Side-chain changes in a minibinder against a Bacteroidales acetyltransferase

The target was a Bacteroidales acetyltransferase of the isoleucine patch superfamily, represented by this sequence: MQGLRQYWWNLFVNGFLMSYLVPVGFRRFILNFMGAKIKGALHGHSAILTTKLQLAEGSFINRNCFIDNNAMITIGRNCSVGYKVTFITANHSMEYCDKRGGENQPSPIDIHDGCWIGANSTILPGTIIEKGCVIAAGSVVKGTCKTNRLYAGVPAKEIRQLD

The starting binder was a helical miniprotein of 74 residues: SMEDMAKVMELMEQLKKTKDREERKKIIAEIIRYFMRNGNNDEESIELGMEGLRNDFGFSDEEVDEIMNMVKSS

Backbone model:
């Protein structure tokens, strides 16, 4: 998408559609006819960059999230995404010292069923969070979080297994 | 684009004020037509939008068919 199209996307989607004046059902209705795949609840005052979002049934993304979805973000069933979570799929080549933010290298994010993402966490490009994980609030997550575990910290590390 | 955004916003405002079920279907069809006219052909996303008509707006399968026929008939 080029400059003028980005301007209208931000005005309509991130300005109007994401406002609290728009009920969750209307928001996903519009976004799905625009190309998104939203069964769950995308709450307002969040920002989203494209329609590359799958949000399965029983899941929600709470207020004030930033959804950088230049690559696909997939969130499974019954996930709880806390306030102010940042998803980043954008990445750049670090090949040259005169510009470390080089060519775009986006990677998708995949969050499996039953996960709880704590408020104010950052989910980095290429992250896979397997079924049933809890990410403690304020964590920075990369790589793979193994099934049924609590992760915490910057960078997030396995704290303990959950039953 | 700017015209499309203003039109959709106007239609959503009309929808909030409209209680007659048949008029609501017409408004919804017009909103859908705007987005489908602008090139979304993803079958899964369209099916999810149609599920929203059932789950969020409370329309029957027959009413969803009516709405989608309105979308196609212009």

Let's begin with the site. The target's helices offered a hydrophobic surface made of W8, F12, F16, F26, F29, I30, F33 and M34, with R28 nearby and a loop carrying K37 and K39. The binder's first two helices lay against the hydrophobic residues, while its third also reached the loop. Every structure and outcome here was computed, and none was measured in an assay. Each design made one mutation in the baseline, meaning the best design up to that point.

The first design was M68->W, in the binder's fourth helix, where methionine rested against target F33. The predicted result was a neutral change. Tryptophan found no lasting contact, but binder M50 now met F33, which may have made up for it. The baseline kept methionine.

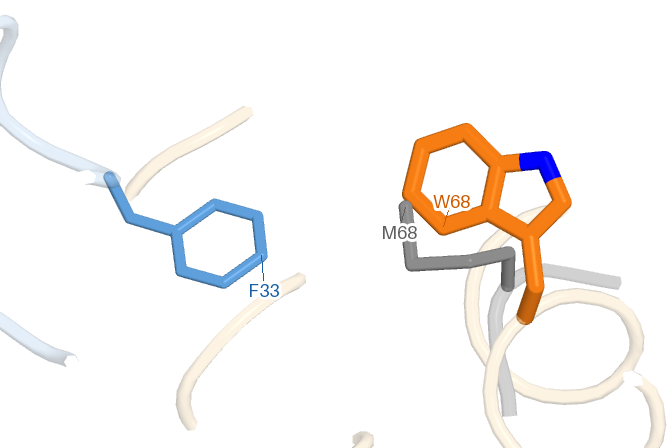
M68->W near target F33, with the old side chain in gray, the new one in orange and the target residue in blue. Dashes in these pictures mark polar contacts in a single prediction; only those that persist from model to model count as bonds in the text.

Next came D42->Y, at a binder loop aspartate that formed a salt bridge with target K37. This variant was predicted to lower affinity. Tyrosine made no steady contact, and binder I28, M36 and S45 lost packing contacts too. Removing the charge probably released a tether to the target's loop.

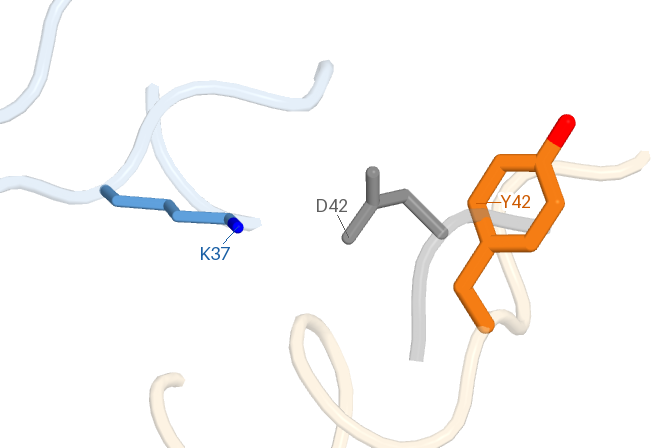
D42->Y, shown with target K37.

I32->L changed a second-helix residue that lay against target F29 and F33. Modelled recognition of the target was poorer than in the baseline. Leucine reached both rings, yet binder F35 lost target F12, binder M36 lost F33, and binder S45 lost its hydrogen bond. Moving the side chain's branch point may have disturbed the surrounding fit.

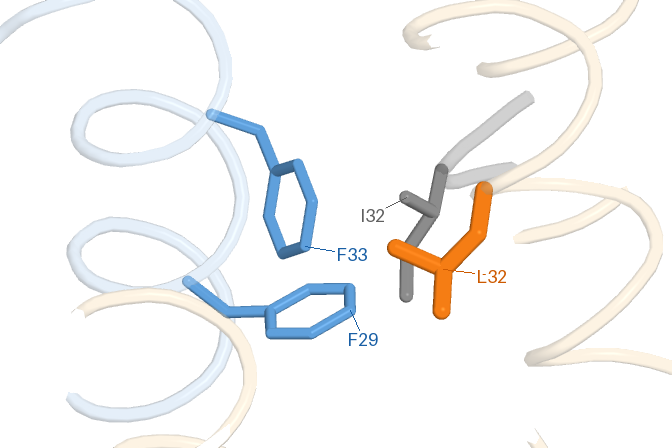
I32->L beside target F29 and F33.

In the third helix, L48->E replaced a leucine that nestled among target N32, K37 and K39. The prediction was a large setback, and the binder could no longer be placed reliably. You might expect glutamate to suit two lysines, but lysine also has a long hydrocarbon stem, and leucine was probably covering those stems.

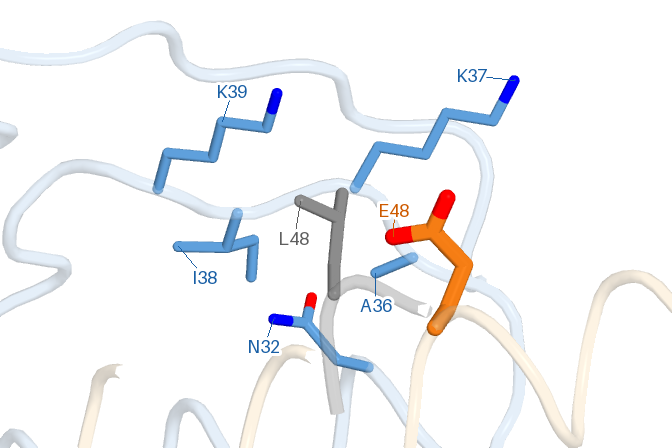
L48->E with target N32 and the loop from A36 to K39.

N41->P altered a binder loop residue that had no steady contact with the target. It was predicted to enhance affinity greatly. Proline settled against target M34, and binder Y34 gained a hydrogen bond to target W8, although binder N40 lost its bond to the backbone of target F33. Proline restricts the backbone, so it may have held the loop in a useful shape while adding nonpolar contact. This design became the baseline.

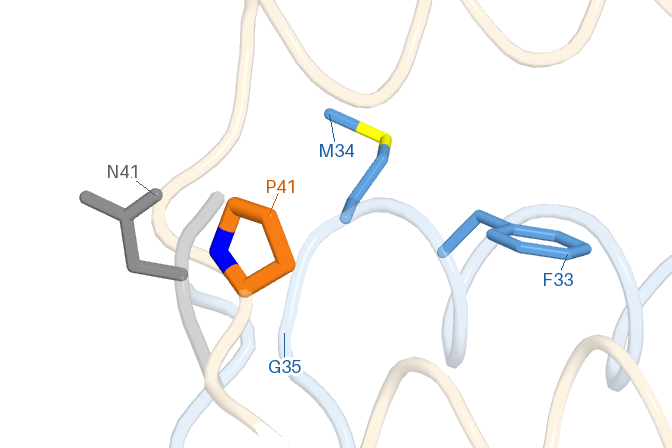
N41->P near target F33, M34 and G35, with the old binder laid onto the new pose.

On that background came S45->L, in the third helix. Serine touched target G35 and hydrogen-bonded to the backbone of target N32. Predicted recognition was far poorer than in the baseline, with no dependable binding arrangement. Leucine's side chain cannot make that bond, and it was probably too bulky so close to the target's backbone.

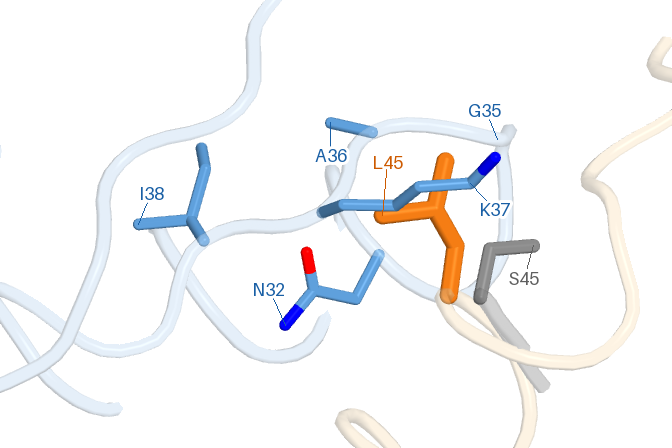
S45->L laid onto the earlier design's pose, with target N32 and G35 to I38.

F35->W enlarged a second-helix ring that contacted target W8, F12, I30 and M34. The computed outcome was a major setback. Tryptophan exchanged target W8 for F29, while binder M5 and M9 lost their respective contacts with target L11 and F16. The larger ring may have nudged the first helix out of place.

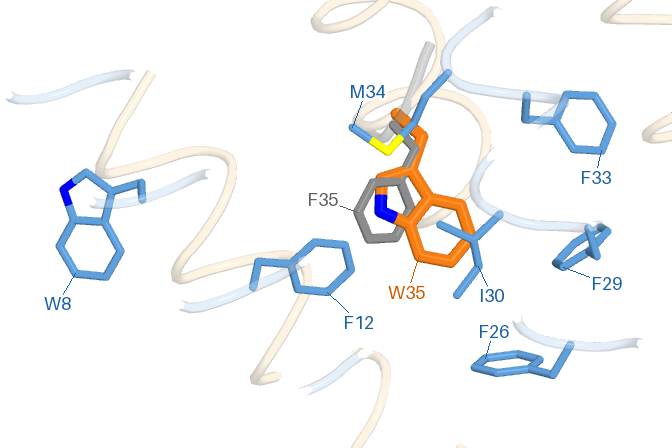
F35->W among target W8, F12, F29, I30, F33 and M34.

I32->A shortened the second-helix isoleucine that spanned target F29 and F33. Affinity was predicted to fall. Alanine reached only F33, although binder I28 picked up F29. Taken with the leucine result, this suggested that both the size and the shape of isoleucine mattered.

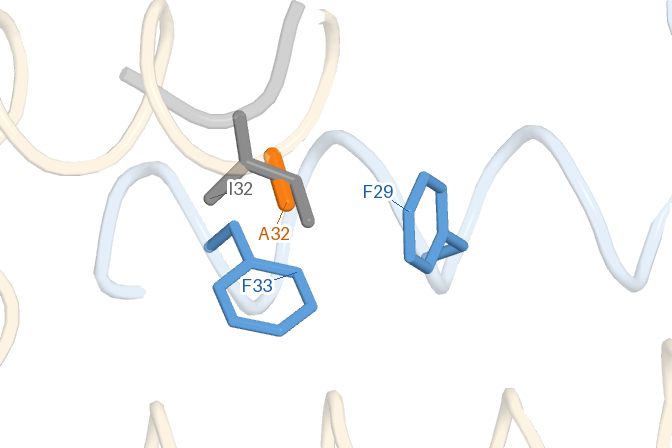
I32->A, shown with target F29 and F33.

D56->S replaced a third-helix aspartate that lay against target G25 and paired with target R28. Modelled recognition was about equal to the baseline's. Serine only grazed G25, and the salt bridge disappeared, while binder S45 gained hydrogen bonds to the backbone of target G35 and A36. Either the bridge contributed little or those bonds compensated. The baseline retained aspartate.

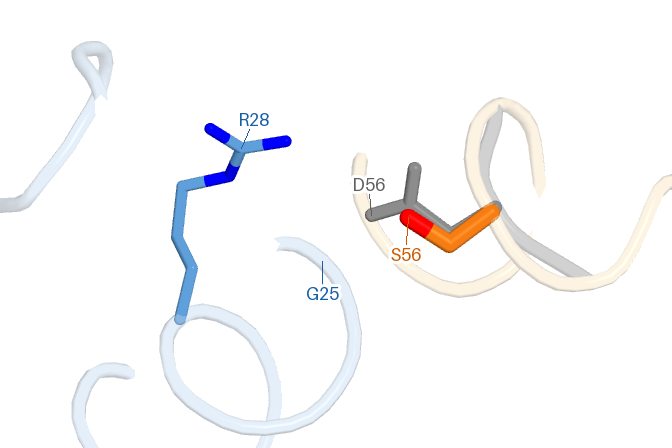
D56->S beside target G25 and R28.

In the first helix, M5->Y changed a methionine that leaned on target L11. The prediction amounted to a neutral change. Tyrosine touched both L11 and target F12, while binder N38 lost its backbone hydrogen bond to target R5. There seemed to be room for a ring but no net benefit, and methionine stayed.

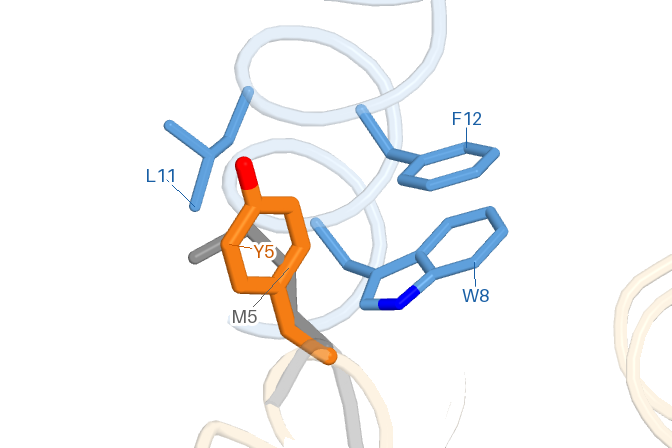
M5->Y with target W8, L11 and F12.

D42->I brought us back to the loop aspartate paired with target K37. This variant was predicted to lower affinity sharply. Isoleucine still touched the lysine but could form no salt bridge, and binder Y34 lost its hold on target W8. With tyrosine also unfavorable here, the negative charge was the likely missing ingredient.

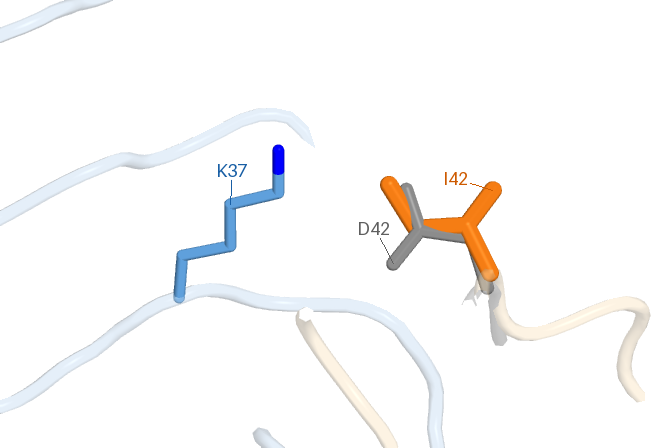
D42->I beside target K37.

F35->Y added a hydroxyl to the second-helix ring lying among target W8, F12, I30 and M34. Predicted recognition was poorer than in the baseline. Tyrosine kept the other partners but lost F12, as did binder M12. A longer, more polar side chain probably fitted this hydrophobic patch less well.

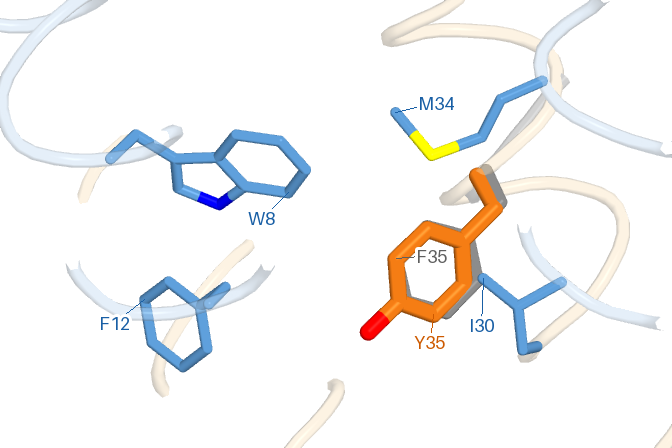
F35->Y among target W8, F12, I30 and M34.

N38->G removed a side chain near the end of the second helix, where asparagine touched target W8 and bonded through its backbone to target R5. The computed result was a setback. The backbone bond survived, but both this position and binder Y34 lost W8. Lost packing or glycine's flexibility could have been responsible.

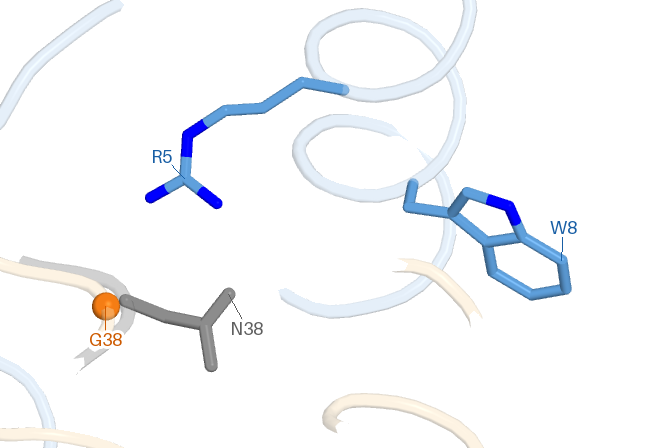
N38->G, shown with target R5 and W8.

M9->H changed a first-helix methionine that contacted target F12 and F16. It was predicted to preserve affinity. Histidine made no steady contact, so the contacts did not readily explain the tolerance. The mutation was not carried forward.

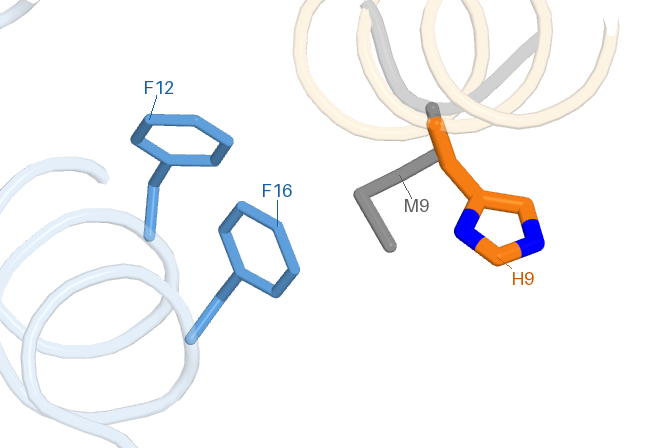
M9->H beside target F12 and F16.

F35->L put an aliphatic side chain in place of the second-helix ring that met target W8, F12, I30 and M34. Modelled recognition improved over the baseline. Leucine sat against target I30, F33 and M34, and binder I28 and I31 both gained contact with target F29. Since both larger replacements had fared worse, the smaller residue may have let this helix seat more closely. This design became the baseline, with P41 retained.

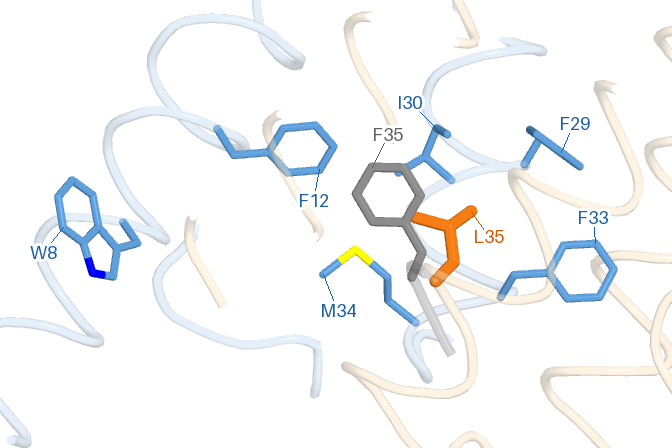
F35->L among target W8, F12, F29, I30, F33 and M34.

N38->E followed, at a second-helix asparagine that had no steady target contact in this baseline. The predicted effect was neutral. Glutamate formed a salt bridge with target R5, while binder M9 lost target F16. The new charge pair may have gained little over interacting with water, and asparagine stayed.

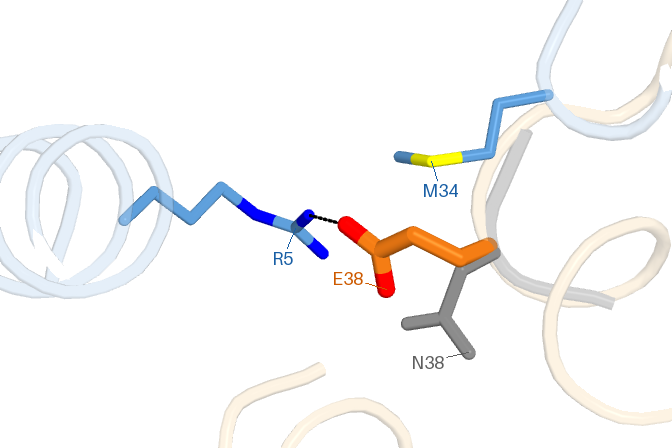
N38->E with target R5 and M34.

The best design overall carried N41->P and F35->L, and was predicted to bind far better than the start: SMEDMAKVMELMEQLKKTKDREERKKIIAEIIRYLMRNGNPDEESIELGMEGLRNDFGFSDEEVDEIMNMVKSS

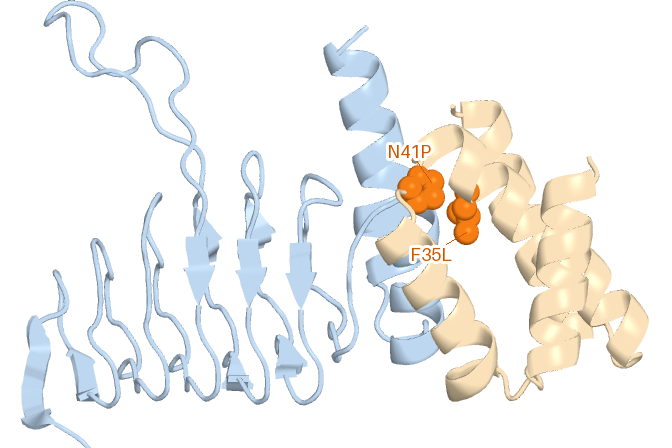
The whole final complex, with the target in pale blue, the binder in pale orange and the side chains of binder P41 and L35 as orange spheres.

So what did this target want from a binder? The predictions favored a closely fitted nonpolar surface over target F29, I30, F33 and M34. On the binder, that meant isoleucine at 32, leucine at 35 and proline at loop position 41, supported by I28, I31 and M36. Facing the target's loop, they favored aspartate at 42 to pair with target K37, a small hydrogen-bonding serine at 45 against the backbone, and leucine at 48 along the lysines.

They disfavored larger rings at binder position 35, leucine or alanine at 32, glycine at 38, bulky uncharged residues at 42 and 45, and glutamate at 48. The substitutions tried at 5, 9, 56 and 68 made little difference, as did glutamate at 38. Adding a contact was not enough in itself, and the predictions favored side chains whose size, shape and charge suited their particular place.